The target was the lasso peptide biosynthesis PqqD family chaperone.

Target sequence: MLKPSPHVVLTKSQDAAVLLDKRSGSYYRLNPLAVAVYEGLAAGTSQEAVVEELQARFPDARERIEGDVARLIASLRSARLLADA

Starting nanobody, numbered sequentially along the chain: QVQLVESGGGLVQTGDSLRLSCAASGRTSSIYIMGWFRQAPGKERELVAAIDRDGSFIYYADFAKGRFTISRDNAKNMLYLRMSSLKPEDTAVYYCAASRSFLIANRPEDWDYWGQGTQVTVSS

Folding the sequences together gives this model.
């Protein structure tokens, strides 16, 4: 249901990841969790599936991951970097 | 509401060090990103450094790298900026800022809360 907004570009380098909204010029730096979530949603993965994948990858953080992903998605939506399809 | 109050600004000489502090109060549990902006005379406000709640995600502007250190004490609700090797071009009003977002925004208008600023003046 959620997908990247059409004017948003992700640029990754070896130590940094940035989302640029080409219409507004707004410019956001992403940590590794934010990159993983954004790329999963861009590939058509549901929020629930992204959470499950991260929980499997990081089992010691299982309970925290669901909340962190939800808050991150809320941040991306509030910044208009994600939209409903 | 969140209130941010800066302190520690002043007049120093080129090469000196200075430590800025920012006290956060109010509904601080909603804050994830904190940071410092600065505004020199005749220039726009620019991001200096930012840090997430855990201290694991930190950004420095190019002019700050190697000279400035941002840190955060969540138990005391304090943000710090240690500035060393200060230059006259570092003269500016320095602002504490905070955001509910998990993202570090470059533009000042994308941050939620602001302090009133503290003047740093670096003389030759």
């Amino acid at each position: 249901m959620l997908k990247p907004s059409p004017h948003v570009v992700l640029t990754k380098s070896q130590d940094a990841a940035v989302l640029l909204d080409k219409r507004s010029g707004s410019y956001y730096r992403l940590n590794p969790l934010a990159v993983a979530v954004y790329e999963g949603l861009a590939a058509g993965t549901s929020q629930e599936a992204v959470v499950e994948e991260l929980q499997a990858r990081f089992p010691d953080a299982r309970e925290r991951i669901e909340g962190d992903v939800a808050r991150l998605i809320a941040s991306l939506r509030s910044a208009r970097l994600l939209a409903d399809a | 509401q969140v209130q941010l109050v800066e302190s520690g600004g002043g007049l120093v000489q080129t090469g000196d060090s200075l430590r800025l502090s920012c006290a956060a109060s109010g509904r601080t549990s909603s804050i994830y990103i904190m940071g410092w902006f600065r505004q020199a005379p005749g220039k726009e406000r620019e991001l200096v450094a930012a840090i997430d709640r855990d201290g694991s995600f930190i950004y420095y502007a190019d002019f700050a790298k190697g000279r400035f250190t941002i840190s955060r004490d969540n138990a005391k609700n304090m943000l710090y900026l240690r500035m060393s090797s200060l230059k006259p071009e570092d003269t500016a009003v320095y602002y504490c800022a905070a955001s509910r977002s998990f993202l570090i925004a470059n533009r000042p208008e994308d941050w939620d809360y602001w302090g009133q600023g503290t003047q740093v003046t670096v003389s030759s």

All structures and outcomes here were computed predictions, and no affinity was measured.

## Variant 1: p.Phe102Pro

The binder's Phe102, in CDR3, lay against Arg71 and Leu72 on a target helix, with a backbone hydrogen bond to Ser75. Probably, p.Phe102Pro left the binder holding the target far less tightly, and it was dropped. No reliable pose emerged. Proline lacks an amide hydrogen and restricts the backbone, either of which may have disrupted the loop.

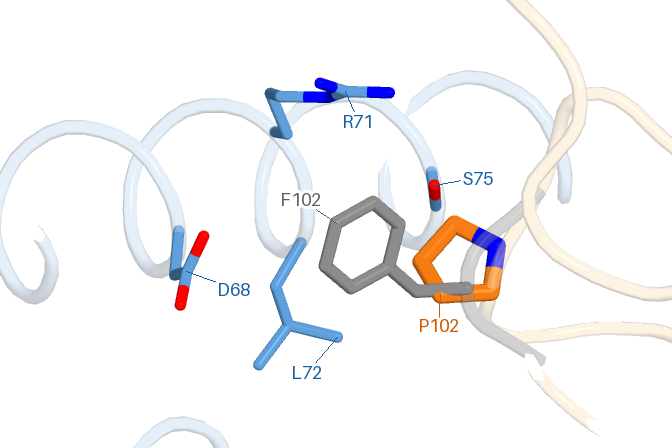
Substitution p.Phe102Pro overlaid on the parent's pose, with the old side chain gray, the new one orange and target Asp68, Arg71, Leu72 and Ser75 blue. Here and below, any dashes link polar atoms that lie close in one sampled model; the text counts only contacts that most of the models share.

## Variant 2: p.Phe102Glu

Here p.Phe102Glu was examined, replacing the same ring beside target Arg71 and Leu72. Predicted binding was enhanced, and this variant became the parent. Glutamate kept the old contacts and added a salt bridge to Arg71, which binder Tyr32 now also touched. A flexible polar side chain plausibly suited the arginine's surroundings better than a ring.

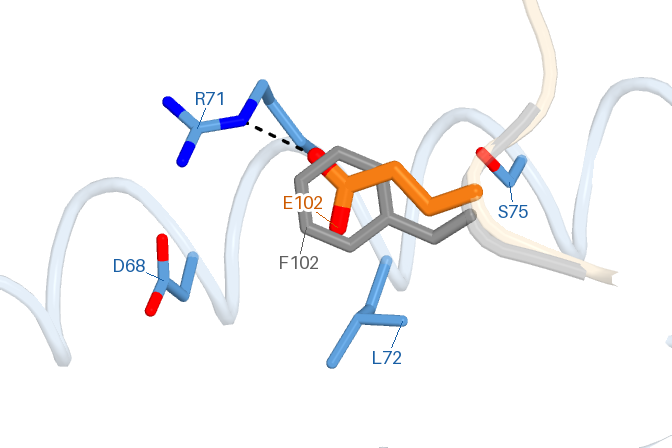
Substitution p.Phe102Glu beside target Asp68, Arg71, Leu72 and Ser75.

## Variant 3: p.Asp52Ser and p.Asn106Gln

Binder Asp52, in CDR2, had no persistent target contact. Asn106, in CDR3, rested on target Tyr27, paired with its backbone and hydrogen-bonded to Arg29. Checked in silico, p.Asp52Ser with p.Asn106Gln looked like an upgrade, and both were carried forward.

Ser52 likewise had no persistent contact, and Gln106 reproduced the asparagine's interactions. Binder Arg107 gained packing against target Gly25, while binder Ile104 lost its packing against Arg29. These contacts did not explain the gain, and neither substitution could be credited alone.

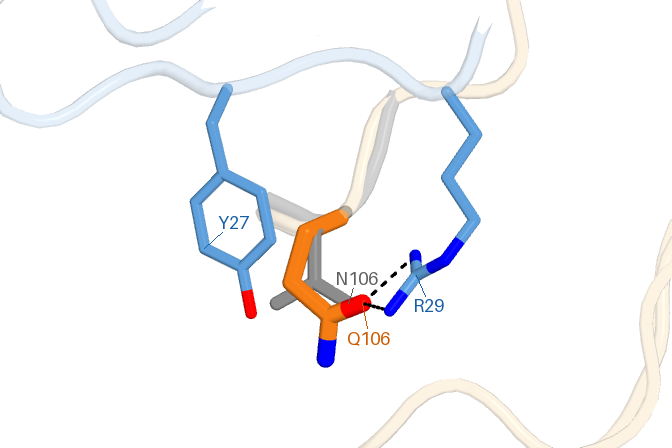
Substitution p.Asn106Gln with target Tyr27 and Arg29.

## Variant 4: p.Ser101Leu

Ser101 in the binder's CDR3 only grazed target Ser75. Probably, p.Ser101Leu left the binder gripping more tightly, and it joined the parent. Leucine settled against Ser75, and binder Ile104 regained its packing against target Arg29. The larger side chain likely covered helix surface that serine could hardly reach.

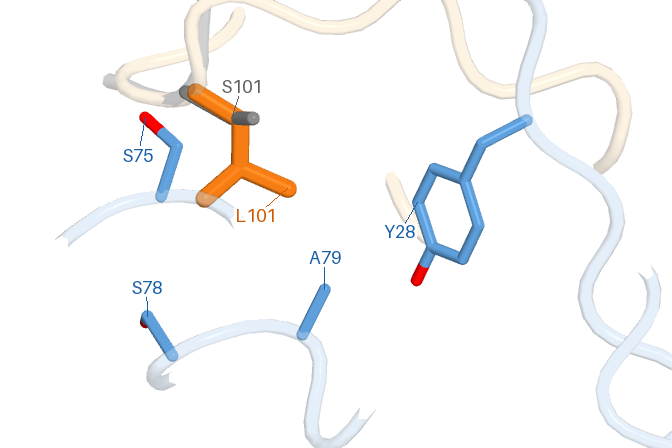
Substitution p.Ser101Leu near target Tyr28, Ser75, Ser78 and Ala79.

## Variant 5: p.Tyr59Trp

Here p.Tyr59Trp was examined in CDR2, where the binder's tyrosine leaned on target Arg29 and hydrogen-bonded to it. Predicted binding was essentially unaffected, so the parent stood. Tryptophan kept the packing without the hydrogen bond. Either that bond contributed little or the broader ring made up for it.

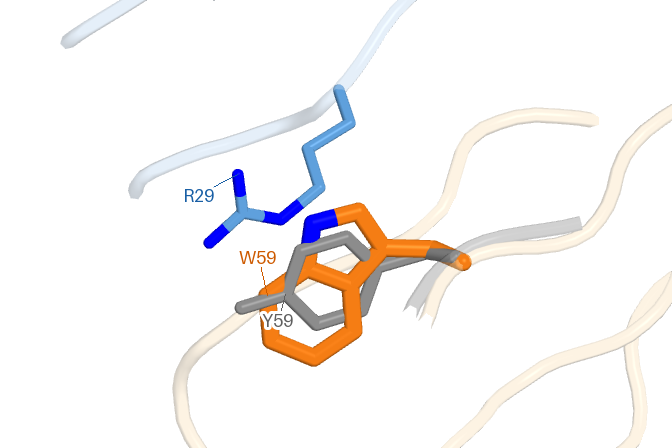
Substitution p.Tyr59Trp beside target Arg29.

## Variant 6: p.Ile104Trp

Binder Ile104, in CDR3, lay against Arg29 on the target strand, and their backbones were hydrogen-bonded. Checked computationally, p.Ile104Trp looked like a severe downgrade and was discarded.

Tryptophan preserved both interactions, and binder Arg107 reached target Tyr27. However, binder Phe57 lost its packing against target Arg29 and Leu30, and binder Tyr59 lost its hydrogen bond to Arg29. The bulky indole seemingly crowded these CDR2 neighbours.

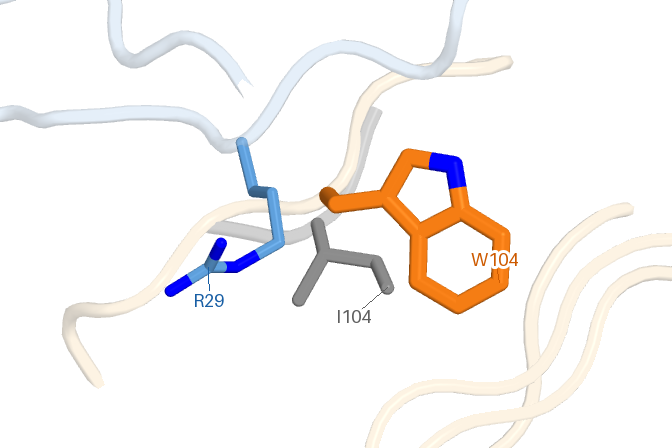
Substitution p.Ile104Trp next to target Arg29.

## Variant 7: p.Arg107Lys

Binder Arg107, in CDR3, touched target Gly25 and hydrogen-bonded to Ser26 and the Ser24 backbone. Probably, p.Arg107Lys left binding about as tight, and arginine was retained. Lysine kept only the bond to Ser24, suggesting that a long, positively charged donor sufficed and the other contacts added little.

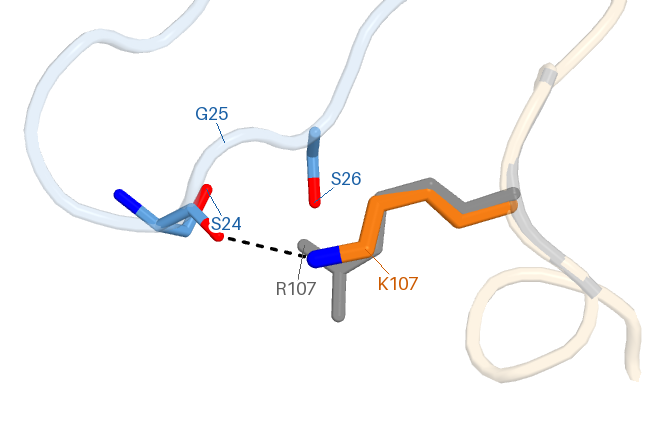
Substitution p.Arg107Lys with target Ser24, Gly25 and Ser26.

## Variant 8: p.Phe57Leu and p.Ile104Trp

Here p.Phe57Leu and p.Ile104Trp were examined together. The binder's Phe57 had spanned target Arg29, Leu30 and Asn31, while its Ile104 packed and paired with Arg29. Predicted binding was greatly diminished, and neither was kept.

Trp104 held its contacts, but Leu57 merely brushed Asn31. Binder Tyr59 and Gln106 lost their hydrogen bonds to Arg29, and binder Asp110 no longer rested on target Tyr28. New packing appeared between Gln106 and Arg29, and between binder Arg107 and target Tyr27. Shrinking a neighbour evidently did not rescue the tryptophan.

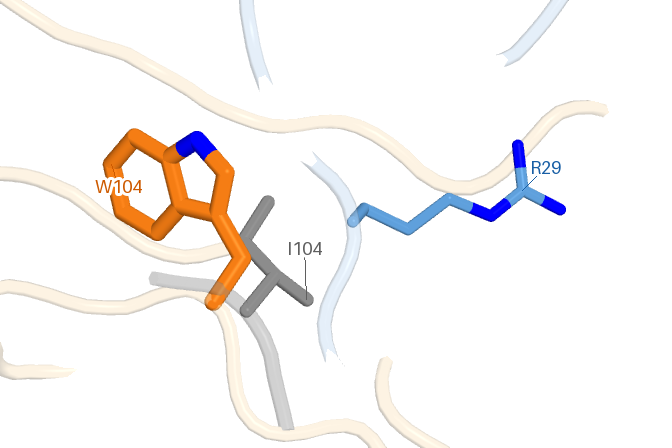
Substitution p.Ile104Trp in the double variant, beside target Arg29.

## Variant 9: p.Glu102Gln

Binder Glu102 had a salt bridge to target Arg71 and a backbone hydrogen bond to Ser75. Checked in silico, p.Glu102Gln looked like a wash, so glutamate stayed. Glutamine lay against Arg71 and kept the backbone bond, although binder Leu103 lost its packing against Ser75. The charge thus seemed dispensable, and glutamate's earlier advantage over phenylalanine may have come from shape or polarity.

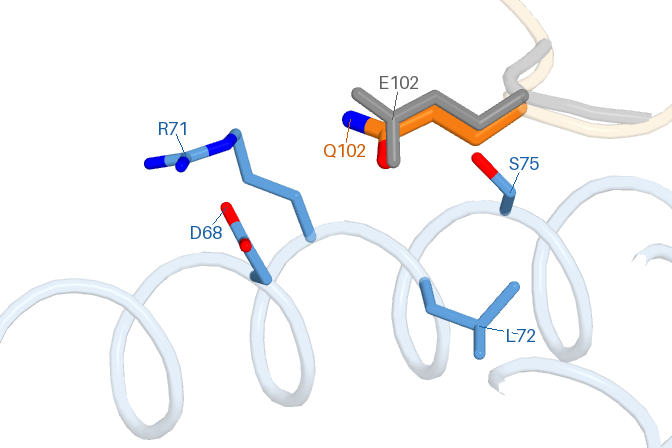
Substitution p.Glu102Gln near target Asp68, Arg71, Leu72 and Ser75.

## Variant 10: p.Ala105Ser

Ala105 in the binder's CDR3 sat against target Tyr28. Probably, p.Ala105Ser left binding much weaker, and it was set aside. Serine still touched Tyr28, but binder Tyr59 and Gln106 lost their hydrogen bonds to target Arg29, and binder Arg107 came away from target Gly25. A hydroxyl is costly to bury, and in a snug nonpolar site it may have shifted the loop.

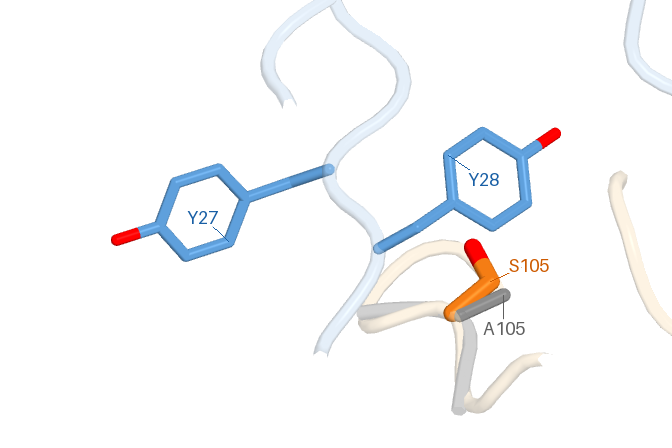
Substitution p.Ala105Ser beside target Tyr27 and Tyr28.

## Variant 11: p.Gln106Val

Here p.Gln106Val was examined, replacing the binder glutamine that packed and paired with target Tyr27 and hydrogen-bonded to Arg29. Modelled binding was diminished, leaving the parent unchanged. Valine preserved both Tyr27 interactions but lost the bond to Arg29. Its short side chain had no polar group to offer, which likely accounted for the decline.

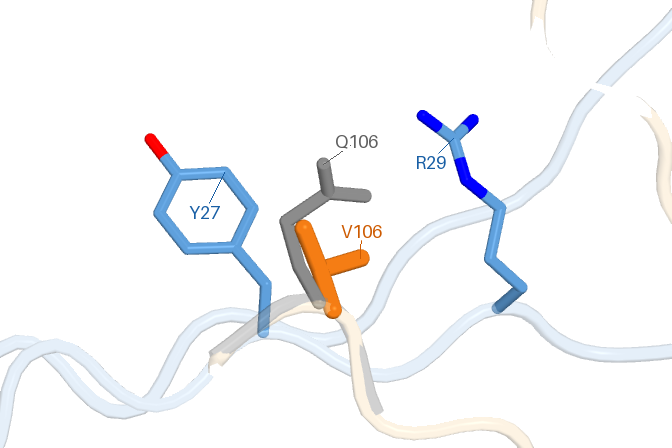
Substitution p.Gln106Val with target Tyr27 and Arg29.

## Variant 12: p.Tyr32Leu and p.Arg107Lys

Binder Tyr32, in CDR1, rested on target Arg71, while binder Arg107 engaged target Ser24, Gly25 and Ser26. Checked computationally, p.Tyr32Leu with p.Arg107Lys looked about even with the parent, and neither was adopted. Leucine still met Arg71, lysine again bonded only to the Ser24 backbone, and binder Glu102 gained packing against target Leu72. Position 32 apparently did not require an aromatic ring.

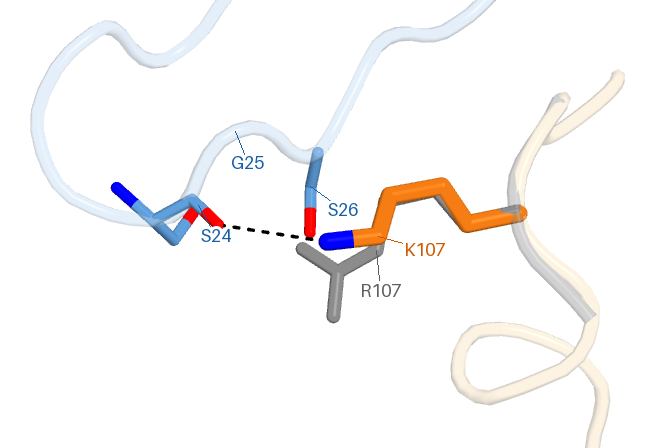
Substitution p.Arg107Lys in the double variant, near target Ser24, Gly25 and Ser26.

## Variant 13: p.Leu101Thr and p.Ala105Ser

Binder Leu101 and Ala105 lay against target Ser75 and Tyr28, respectively. Probably, p.Leu101Thr with p.Ala105Ser left the binder attached far less tightly, and both were dropped.

Both contacts survived, and Ser105 added a hydrogen bond to the target's Tyr27 backbone. Yet target Arg29 lost its hydrogen bonds with binder Tyr59 and Gln106 and its packing with Ile104. Serine alone had already been very costly, so it could explain this result, leaving threonine's effect unresolved.

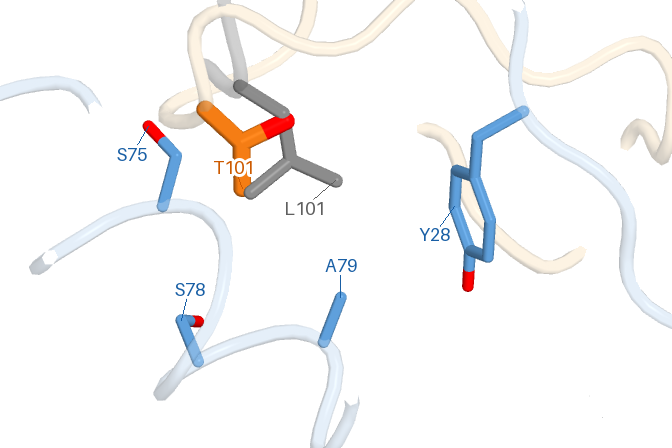
Substitution p.Leu101Thr near target Tyr28, Ser75, Ser78 and Ala79.

## Variant 14: p.Tyr32Phe

Here p.Tyr32Phe was examined, removing the hydroxyl from the binder ring that touched target Arg71. Computed binding was practically unaffected, and tyrosine remained. Phenylalanine made the same contact, suggesting, as leucine had, that simple packing was enough at this position.

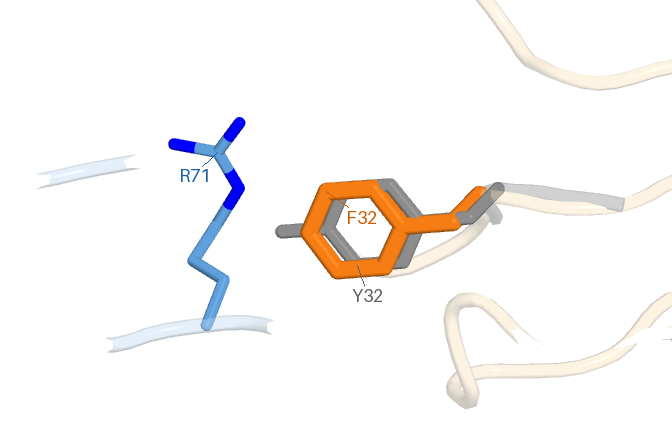
Substitution p.Tyr32Phe beside target Arg71.

## Variant 15: p.Ala105Phe

Binder Ala105 met target Tyr28 with only a methyl side chain. Checked in silico, p.Ala105Phe looked like a major downgrade and was not kept. The binder could not be placed with confidence, so there were no new contacts to interpret. Together with the serine result, this suggested a site with little tolerance for either bulk or polarity.

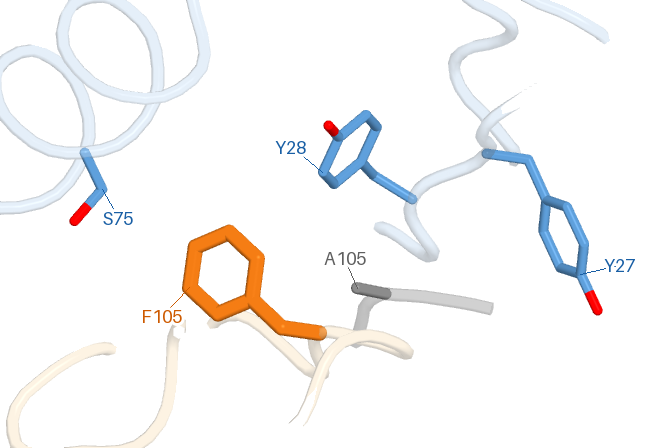
Substitution p.Ala105Phe with target Tyr27, Tyr28 and Ser75.

## Variant 16: p.Asp110Tyr

Binder Asp110, in CDR3, hydrogen-bonded to target Ser26 and leaned on Tyr28. Probably, p.Asp110Tyr left binding looser, and the parent stood. Tyrosine rested against Ser26 but made neither original interaction. The large ring presumably could not reproduce the geometry of the short carboxylate.

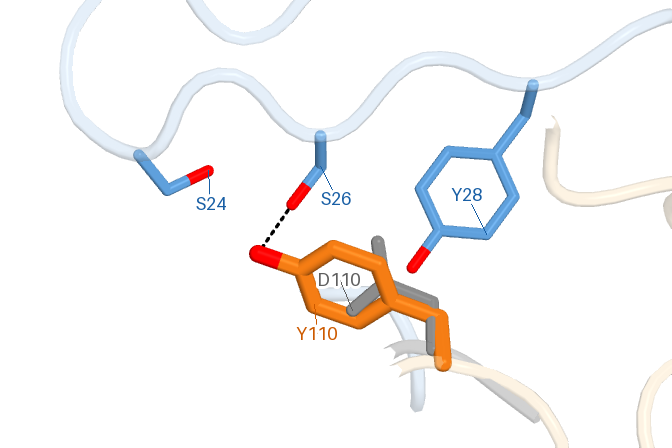
Substitution p.Asp110Tyr near target Ser24, Ser26 and Tyr28.

## Variant 17: p.Asp110Ser

Here p.Asp110Ser was examined, shortening the binder side chain that bridged target Ser26 and Tyr28. Predicted binding was diminished, so aspartate stayed. Serine hydrogen-bonded to Tyr28 but gave up the packing there and the bond to Ser26, while binder Arg107 gained a hydrogen bond to the target's Gly25 backbone. With both a larger and a smaller neutral residue faring worse, aspartate's reach or charge likely mattered.

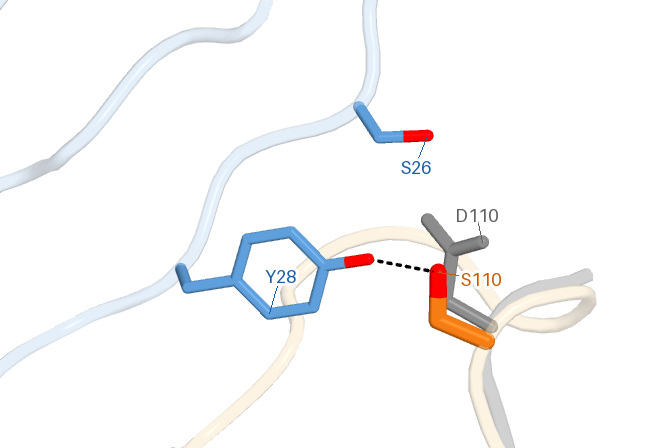
Substitution p.Asp110Ser beside target Ser26 and Tyr28.

## The resulting design

The best design was variant 4, which carried p.Asp52Ser, p.Ser101Leu, p.Phe102Glu and p.Asn106Gln. Its interface was modelled with confidence, and its predicted binding was far better than that of the starting nanobody.

Final sequence: QVQLVESGGGLVQTGDSLRLSCAASGRTSSIYIMGWFRQAPGKERELVAAISRDGSFIYYADFAKGRFTISRDNAKNMLYLRMSSLKPEDTAVYYCAASRLELIAQRPEDWDYWGQGTQVTVSS

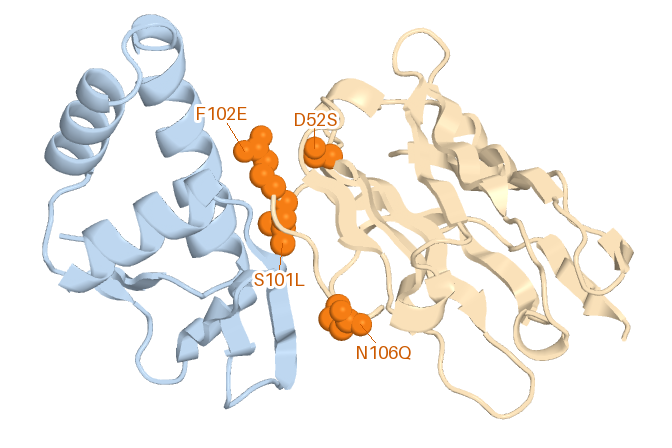
The final complex, with the target pale blue, the binder pale orange and the side chains that differ from the start as orange spheres.

## What the predictions favored

The modelled interface rested mainly on CDR3, with binder positions 104 and 106 pairing backbone to backbone with target Arg29 and Tyr27. Along this strand, the predictions favored isoleucine over a bulky ring at binder position 104, alanine at 105, an amide able to bond to Arg29 at 106, and aspartate at 110. Against the target helix, they favored leucine's added bulk at binder position 101 and glutamate or glutamine at 102.

Binder Leu103 bridged strand and helix but was never varied, and Phe57 covered target Arg29 to Asn31 but was never changed alone. The binder appeared more permissive at 32 (tyrosine, phenylalanine or, in a double variant, leucine), 59 (tyrosine or tryptophan) and 107 (arginine or lysine).

The predictions disfavored proline at binder position 102, tryptophan at 104, serine or phenylalanine at 105, valine at 106, and tyrosine or serine at 110. Several of the poorest variants kept their local contacts while neighbours lost theirs with target Arg29, so the favored designs were those that left that wider network largely intact.